# Fitting a minibinder to a four helix bundle protein

A lone proline, its ring offering a small nonpolar surface, sits in a helix near the start of the target, a four helix bundle protein from the Patescibacteria group.

Target sequence: MRTFRFLELPVYKDGKSFYRKCLFLTKNLNKQYWELGDQLRRAALSVCLNIAEGSAKYSDKDFKRFLENSLGSINEAIACLDIAYDNSLIKKATYEDLKVLAESITKQLEGLAKKLRSS

Starting minibinder, 64 residues: DEERRRELRWLLYMLIGALEGLETDIRYAADDDDDDDAEAAAERIAERIEGVADILAEFRDVLQ

Computed backbone of the complex, before any changes:
Amino acid sequence: MRTFRFLELPVYKDGKSFYRKCLFLTKNLNKQYWELGDQLRRAALSVCLNIAEGSAKYSDKDFKRFLENSLGSINEAIACLDIAYDNSLIKKATYEDLKVLAESITKQLEGLAKKLRSS
Amino acid sequence: DEERRRELRWLLYMLIGALEGLETDIRYAADDDDDDDAEAAAERIAERIEGVADILAEFRDVLQ
């Protein structure tokens, strides 16, 4: 029997990669932006944690709810990145690379959620 | 039985996610002009394809 099945889920692996990139990005932010960096890191971590918690659920309804929470977290992370870019805290290339990974995660989460029943 | 059905359902969801990620990686690799980025993207795509094959092998094992 497999324990901790979420560890092999492709979207979880991508979520960890996204978190690592956000962590690296925010490491050297000016102190006056520490709250933005903290919010970005928390949002990125929540993407992973919601996938992990949802994977433990026996019902499609419960799993779908956690996937939707993870979708909310990826949107929050993108909002933080957009604000960081608008304030010249990150380069365009960095912002675009993270958007590509976030879009992949979003499509994987949406595809999975679409196959789960809501009732 | 119920555990077998649960396992097949999880493998299906893993497969759906893997295919969505593969499609996205292919599309972005097609748009990349940098040769070094293209080699890294090709390696990433190969890893995703291997992952899909692994999931399909698990389907076969559960179905026997």
């Amino acid at each position: 029997m497999r324990t901790f099945r979420f560890l092999e889920l492709p979207v979880y692996k991508d979520g960890k990669s996204f978190y690592r990139k956000c962590l690296f990005l925010t490491k050297n932010l000016n102190k006056q932006y520490w709250e933005l960096g903290d919010q970005l890191r928390r949002a990125a971590l929540s993407v992973c944690l919601n996938i992990a918690e949802g994977s433990a659920k026996y019902s499609d309804k419960d799993f779908k709810r956690f996937l939707e929470n993870s979708l909310g977290s990826i949107n929050e992370a993108i909002a933080c990145l957009d604000i960081a870019y608008d304030n010249s805290l990150i380069k365009k290339a960095t912002y675009e690379d993270l958007k590509v990974l976030a879009e992949s995660i979003t499509k994987q989460l949406e595809g999975l959620a679409k196959k789960l029943r809501s009732s | 039985d119920e555990e077998r059905r649960r396992e097949l359902r999880w493998l299906l969801y893993m497969l759906i996610g893997a295919l969505e990620g593969l499609e996205t990686d292919i599309r972005y690799a097609a748009d990349d002009d940098d040769d070094d980025d293209a080699e890294a993207a090709a390696e990433r795509i190969a890893e995703r394809i291997e992952g899909v094959a692994d999931i399909l092998a698990e389907f076969r094992d559960v179905l026997q």

All structures and binding outcomes here are computed, not measured. Each candidate makes replacements in the working design, the best binder so far, and is compared with it. The starting design has no reliably predicted position on the target.

## Candidate 1

Problem: Which way does binding move with Y13S and Y28H, both in the binder's first helix?

Solution: Downward, by prediction, so neither is kept. Two tyrosines give way to smaller polar side chains, but neither design can be placed reliably, so contacts cannot explain the decline.

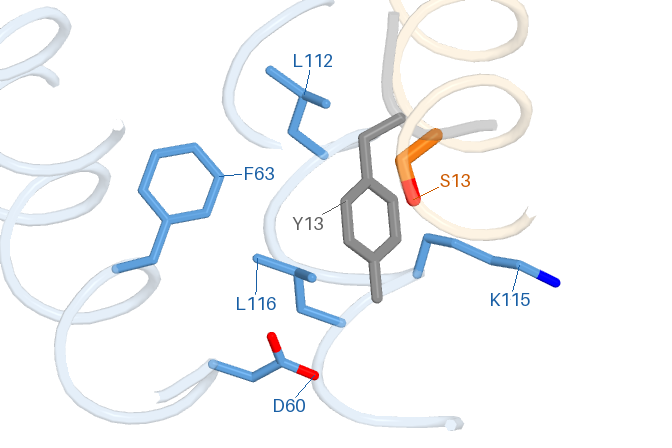
Y13S near target D60, F63, L112, K115 and L116, with the old side chain gray, the new one orange and target residues blue. Each close-up shows one of several predicted models, with close polar atoms joined by dashes; the discussion ignores those that don't recur across predictions.

## Candidate 2

Problem: Would you keep or drop A18T and E20Q in the first helix?

Solution: Either way, predicted binding hardly shifts, and the starting design stays. Adding a hydroxyl and removing a negative charge leave the binder's placement unresolved.

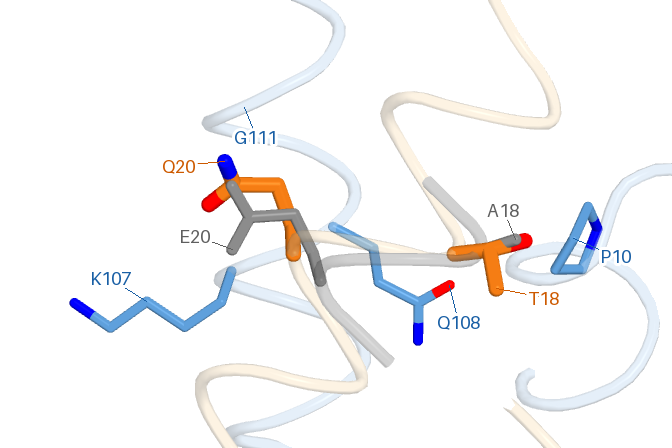
E20Q and A18T beside target P10, K107, Q108 and G111.

## Candidate 3

Problem: Should I worry that R6E and E20P, in the first helix, might harm binding?

Solution: Yes, binding is predicted to worsen, and both are dropped. There are no dependable contacts to compare. Proline may disturb the helix, though the charge reversal could also matter.

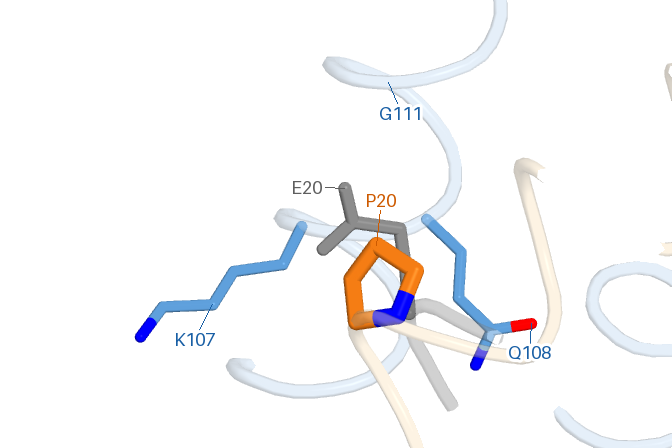
E20P near target K107, Q108 and G111.

## Candidate 4

Problem: If I introduce G17S midway along the first helix, does binding go down?

Solution: No, predicted binding rises sharply, and G17S joins the working design. The previously unplaced binder now settles on the target. Its S17 rests against target P10 and hydrogen bonds to target Q108 and the backbone of V11.

This lone replacement earns the credit. Serine probably suits the spot because it reaches two polar partners while adding very little bulk, whereas glycine has no side chain to offer them.

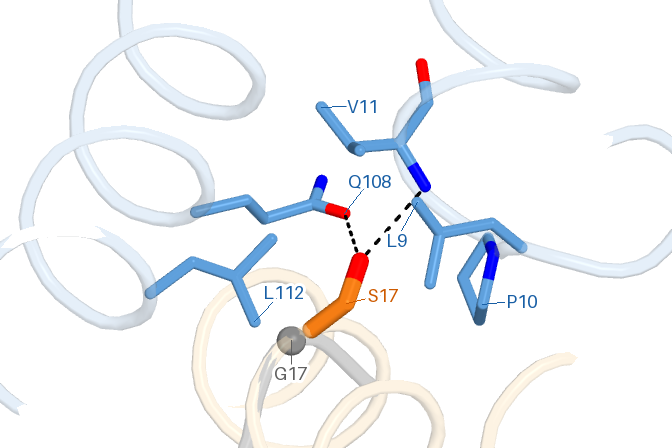
G17S among target L9, P10, V11, Q108 and L112.

## Candidate 5

Problem: Do I16P and Y28S in the first helix help, hurt or make no difference?

Solution: They hurt predicted binding badly and are discarded. Binder I16 lies against target G111, L112 and K115, while binder Y28 covers target V100 and hydrogen bonds to E103. After the replacements, no reliable placement remains. Proline plausibly distorts the contact helix, and serine cannot cover a tyrosine's surface.

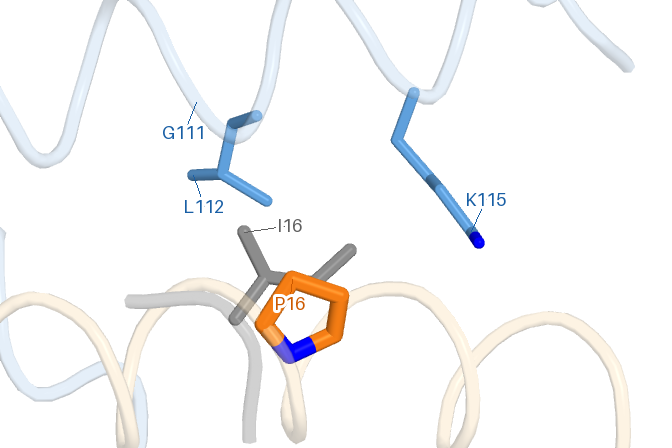
I16P beside target G111, L112 and K115.

## Candidate 6

Problem: Does the binder become less sticky with W10Y, Y13W and S17V in its first helix?

Solution: Yes, far less sticky in the model, so none is kept. Beforehand, binder W10 meets target R5, F6, L9, S55 and F63, and binder Y13 meets target F63, L112 and L116 while hydrogen bonding to D60. Afterward, the binder's position is uncertain. Valine cannot make the hydrogen bonds of binder S17, a likely cost, but the exchanged rings may also fit poorly.

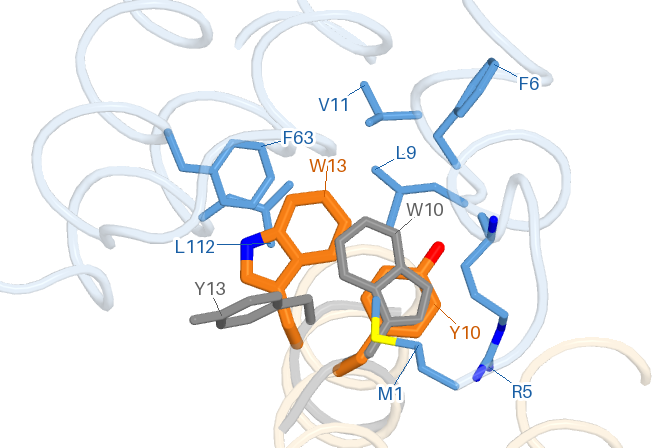
Y13W and W10Y, laid onto the earlier design's pose, with target M1, R5, F6, L9, V11, F63 and L112.

## Candidate 7

Problem: In which direction do R6F, Y13P and E20A, all in the first helix, shift binding?

Solution: Steeply downward in the prediction, and the working design stands. Binder P13 only grazes target L9 and L112, giving up tyrosine's contacts with D60, F63 and L116. Binder A20 retains target Q108 but loses K107, and binder W10 leaves target F63.

Binder F6 gains packing against target R2 and R5, and binder E7 forms salt bridges with both. These apparently cannot offset the lost packing and a proline inside the helix.

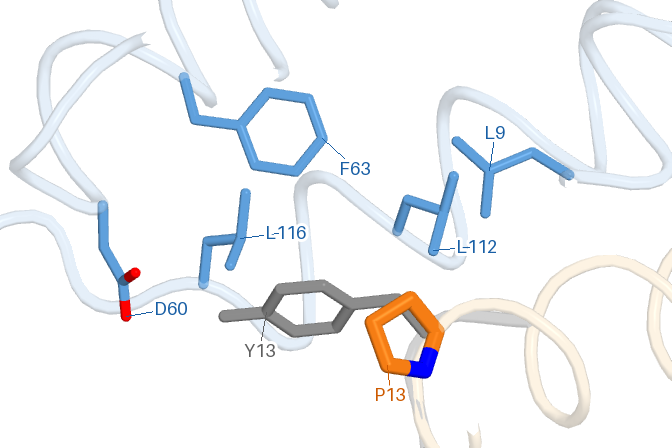
Y13P near target L9, D60, F63, L112 and L116.

## Candidate 8

Problem: Are E3K and I16R in the first helix worth keeping?

Solution: Drop them, as predicted binding suffers. Binder R16 still lies against target G111, L112 and K115, but brings a positive charge close to that lysine. Binder K3 loses glutamate's hydrogen bond to the backbone of target M1. Repulsion, the lost bond or both could be responsible.

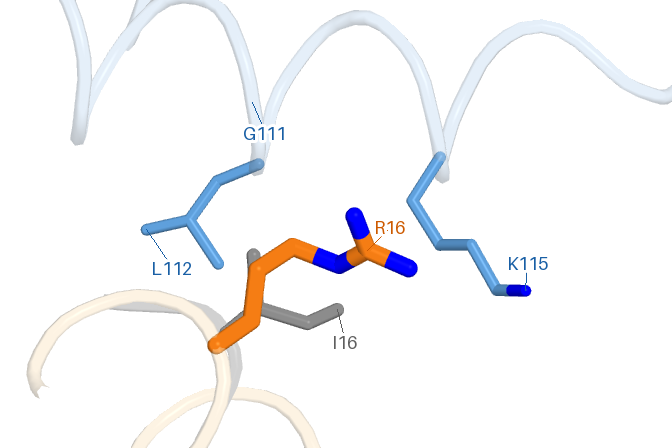
I16R beside target G111, L112 and K115.

## Candidate 9

Problem: Is there reason to fear for binding with Y13M in the first helix and E58R in the second?

Solution: No, they are expected to enhance it, and both are carried forward. Binder M13 gives up tyrosine's hydrogen bond to target D60, but keeps F63, L112 and L116 and adds K115. Flexible methionine may mould itself better to this largely nonpolar patch.

Binder position 58 swaps its salt bridge from target R2 to E8, and its like-charged neighbour from E8 to R2. Binder W10 also gains a hydrogen bond to target E8. Neither replacement can be credited alone.

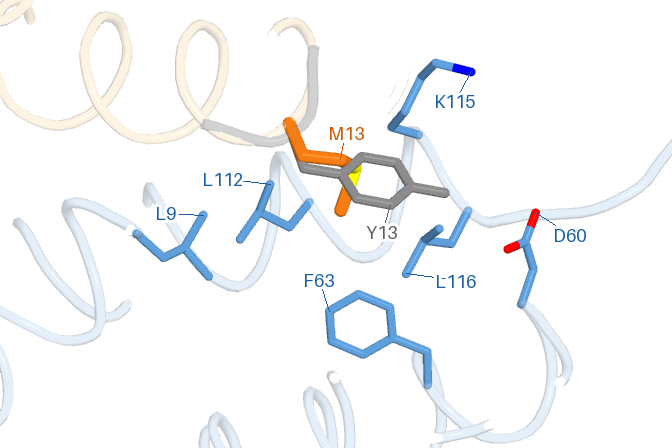
Y13M among target L9, D60, F63, L112, K115 and L116.

## Candidate 10

Problem: Does binding fall with D1S, in the loop at the binder's very beginning?

Solution: No, predicted binding holds about steady, and D1S is not adopted. Neither side chain makes lasting contact with the target.

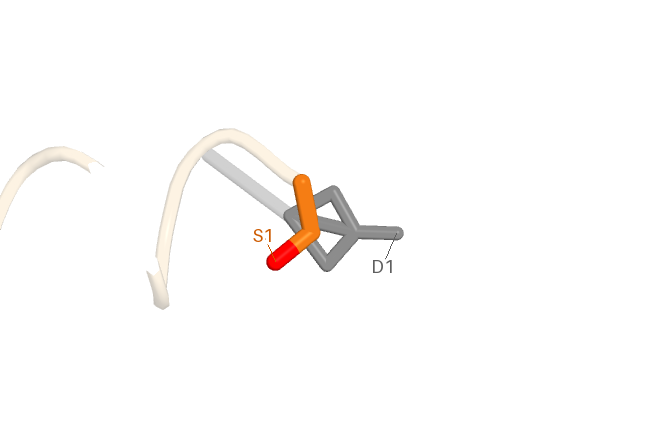
D1S, with no target residue close enough to draw.

## Candidate 11

Problem: How would you rate E7Q and A18G in the first helix with R48W in the second?

Solution: They hurt modelled binding greatly and are dropped. Binder W48 leans on target P10 and D14, but lacks arginine's salt bridge to D14 and hydrogen bond to S104. Binder G18 loses most of alanine's contact with target P10, while binder position 7 only brushes target M1 either way. Lost charge pairing and a more flexible helix are plausible causes.

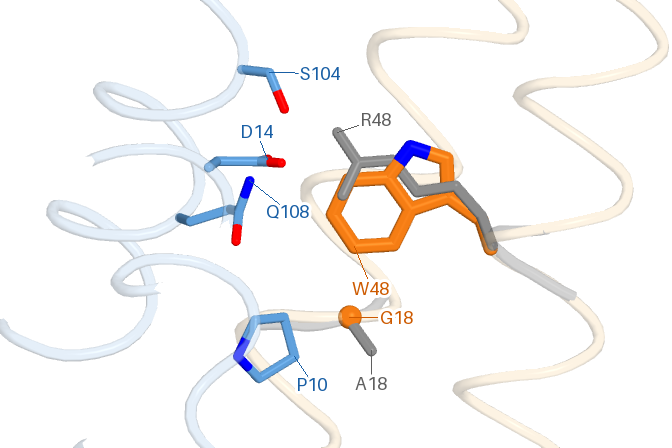
R48W and A18G near target P10, D14, S104 and Q108.

## Candidate 12

Problem: Do E3R, G21E and T24P in the first helix loosen the binder's grip?

Solution: Yes, the predicted grip is far weaker, and all are rejected. In the working design, binder E3 skims target M1, binder G21 skims target S104 and Q108, and binder T24 rests on target E103 and S104. The candidate has no trustworthy placement. Glutamate may crowd a narrow gap, and proline may bend the helix.

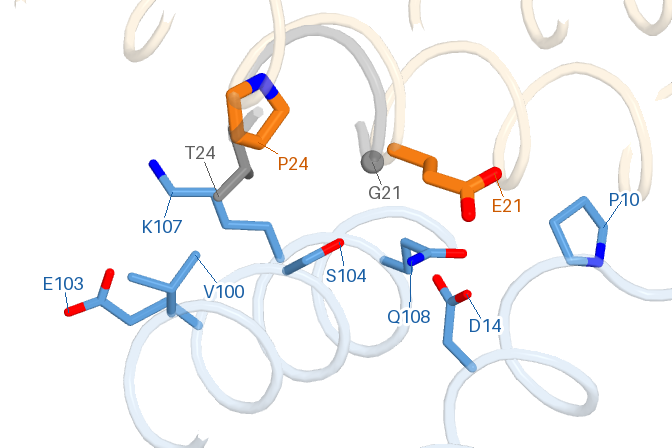
G21E and T24P with target P10, D14, V100, E103, S104, K107 and Q108.

## Candidate 13

Problem: Where does binding head with R48Y and R58A in the second helix?

Solution: Far downward, as computed, so both arginines stay. Binder Y48 hydrogen bonds to target D14 and Q108 but forms no salt bridge, and binder A58 no longer reaches target E8. Binder W10 loses its bond to that glutamate too. Removing positive partners from two target acids probably costs more than the new hydrogen bonds return.

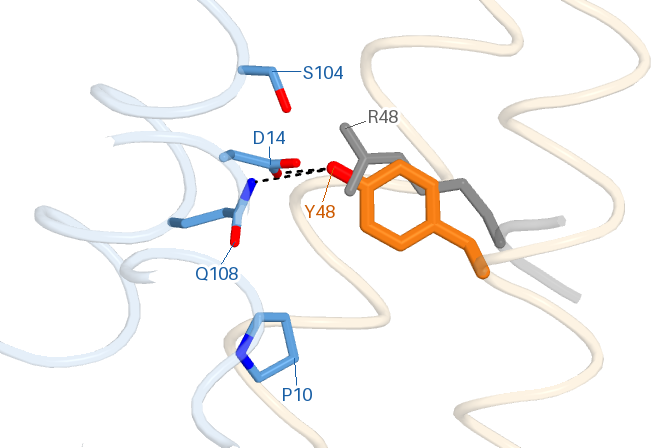
R48Y beside target P10, D14, S104 and Q108.

## Candidate 14

Problem: Would you keep M14Q and E20D in the first helix together with R48K in the second?

Solution: Drop them, since predicted binding suffers heavily. Binder Q14 hydrogen bonds to target E8 but loses methionine's contact with P10, and the bond from binder W10 to target E8 disappears. Binder D20 still meets target K107 and Q108. Binder K48 keeps the salt bridge to target D14 but not the bond to S104. These modest changes do not fully explain so large a decline.

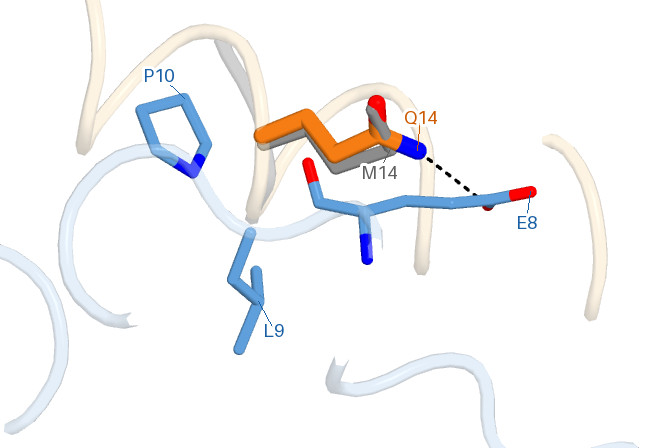
M14Q near target E8, L9 and P10.

## Candidate 15

Problem: Should I worry about binding with M14L, G21A and T24V in the first helix?

Solution: No, binding is predicted to improve, and all three enter the working design. Binder L14 keeps target E8 and trades P10 for L9. Binder A21 sits against target Q108, which glycine only grazes, and binder V24 keeps target S104 while trading E103 for K107.

Elsewhere, binder E7 and R27 gain salt bridges to target R2 and E103, respectively, although binder R27 nears the like charge of target K107 and binder R48 loses its bond to target S104. Closer nonpolar packing and alanine's preference for helices may both contribute.

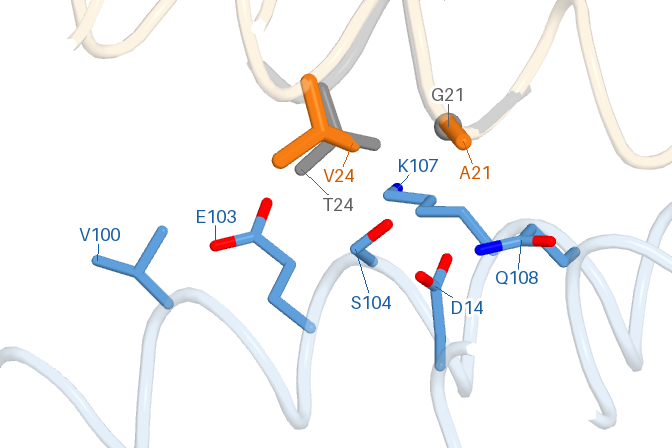
T24V and G21A with target D14, V100, E103, S104, K107 and Q108.

## Candidate 16

Problem: If I put A42S into the second helix, does binding drop?

Solution: No, it stays roughly level in the model, and alanine is retained. Neither residue has a steady partner on the target.

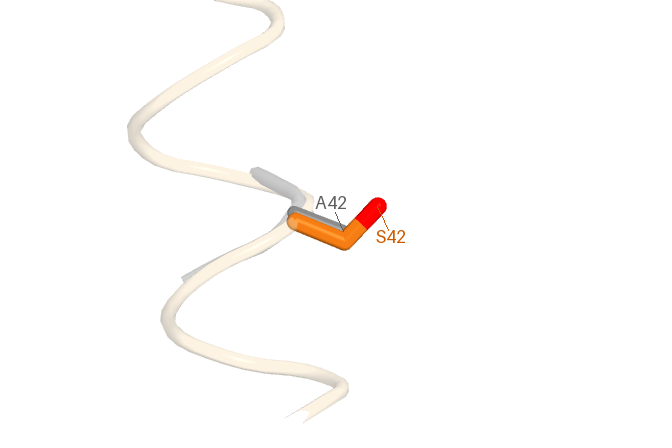
A42S, with no target residue near enough to show.

## Candidate 17

Problem: Is A29L in the first helix, with R48H and G51E in the second, helpful, harmful or neutral?

Solution: Harmful to predicted binding, so the working design is unchanged. Binder position 29 makes no lasting target contact either way. Binder E51 newly touches target P10 and forms a salt bridge with K13, while binder H48 replaces the salt bridge to target D14 with a hydrogen bond. That exchange may outweigh the gains.

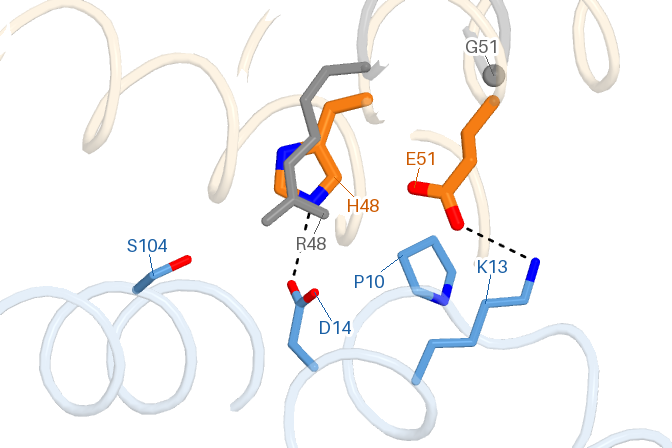
R48H and G51E beside target P10, K13, D14 and S104.

## Candidate 18

Problem: Does D37G in the second helix make the binder less sticky?

Solution: No, it is predicted to be about equally sticky, and the replacement is left out. This position has no persistent target contact before or after.

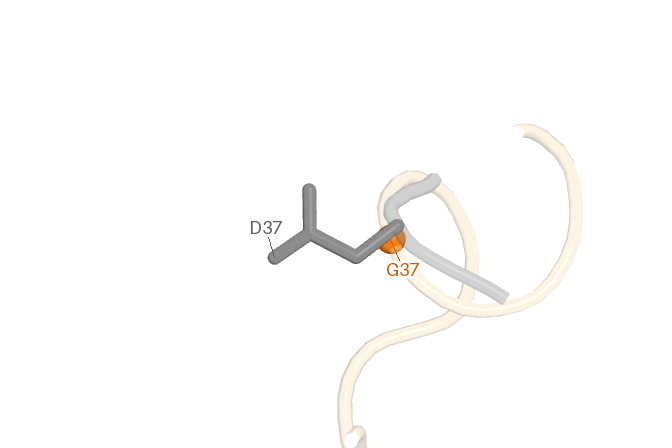
D37G, with no target residue within drawing range.

## Candidate 19

Problem: Which way does binding go with S17Q in the first helix and R48K in the second?

Solution: Sharply downward, by prediction, and neither is kept. Binder Q17 preserves serine's contacts, including both hydrogen bonds, and adds target L9. Binder K48 still pairs with target D14. However, binder E7, W10 and L12 lose target R2, F63 and K115, respectively. The longer glutamine may nudge the helix out of place, though lysine could share the blame.

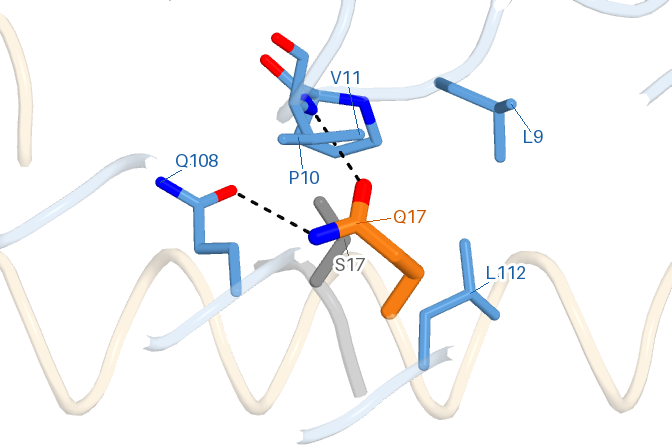
S17Q among target L9, P10, V11, Q108 and L112.

## What does this target want from a binder?

The best design is candidate 15, which carries Y13M, M14L, G17S, G21A, T24V and E58R. It is predicted to bind far better than the start, through a confidently modelled interface.

Final sequence: DEERRRELRWLLMLLISALEALEVDIRYAADDDDDDDAEAAAERIAERIEGVADILARFRDVLQ

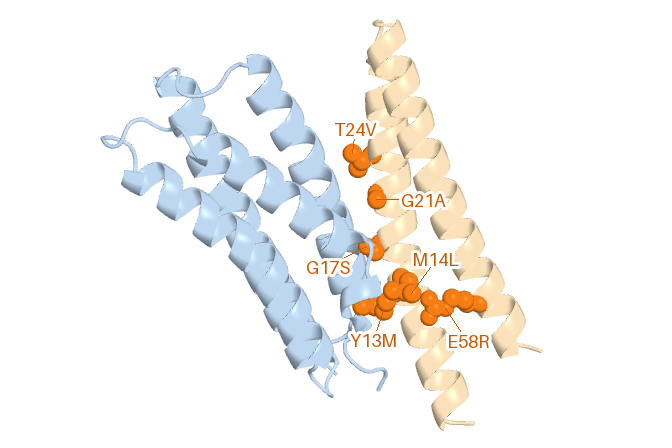
The whole final complex, with the target pale blue, the binder pale orange and side chains that differ from the start as orange spheres.

The predictions favor an unbroken first helix with a small hydrogen-bonding residue at position 17. Serine there, beside target P10, V11 and Q108, is the only improvement isolated by a single replacement. The other preferences are inferred from contacts and grouped replacements.

On one side of that serine, the predictions favor hydrophobic binder residues W10, L12, M13, L14 and I16, which together cover target L9, F63, L112, K115 and L116. On the other, they favor compact binder A21 and V24, which join binder E20 along target S104, K107 and Q108, with the ring of binder Y28 over target V100 and E103. Around the edge, binder E7, R27, R48 and R58 form salt bridges with target R2, E103, D14 and E8, respectively.

The predictions argue against proline in the first helix, larger side chains at binder position 17 and positive charge at binder position 16. Every candidate replacing binder R48 also fares worse, even with lysine, although none changes it alone. The replacements at binder positions 1, 37 and 42, which lack steady target contacts, leave predicted binding about the same.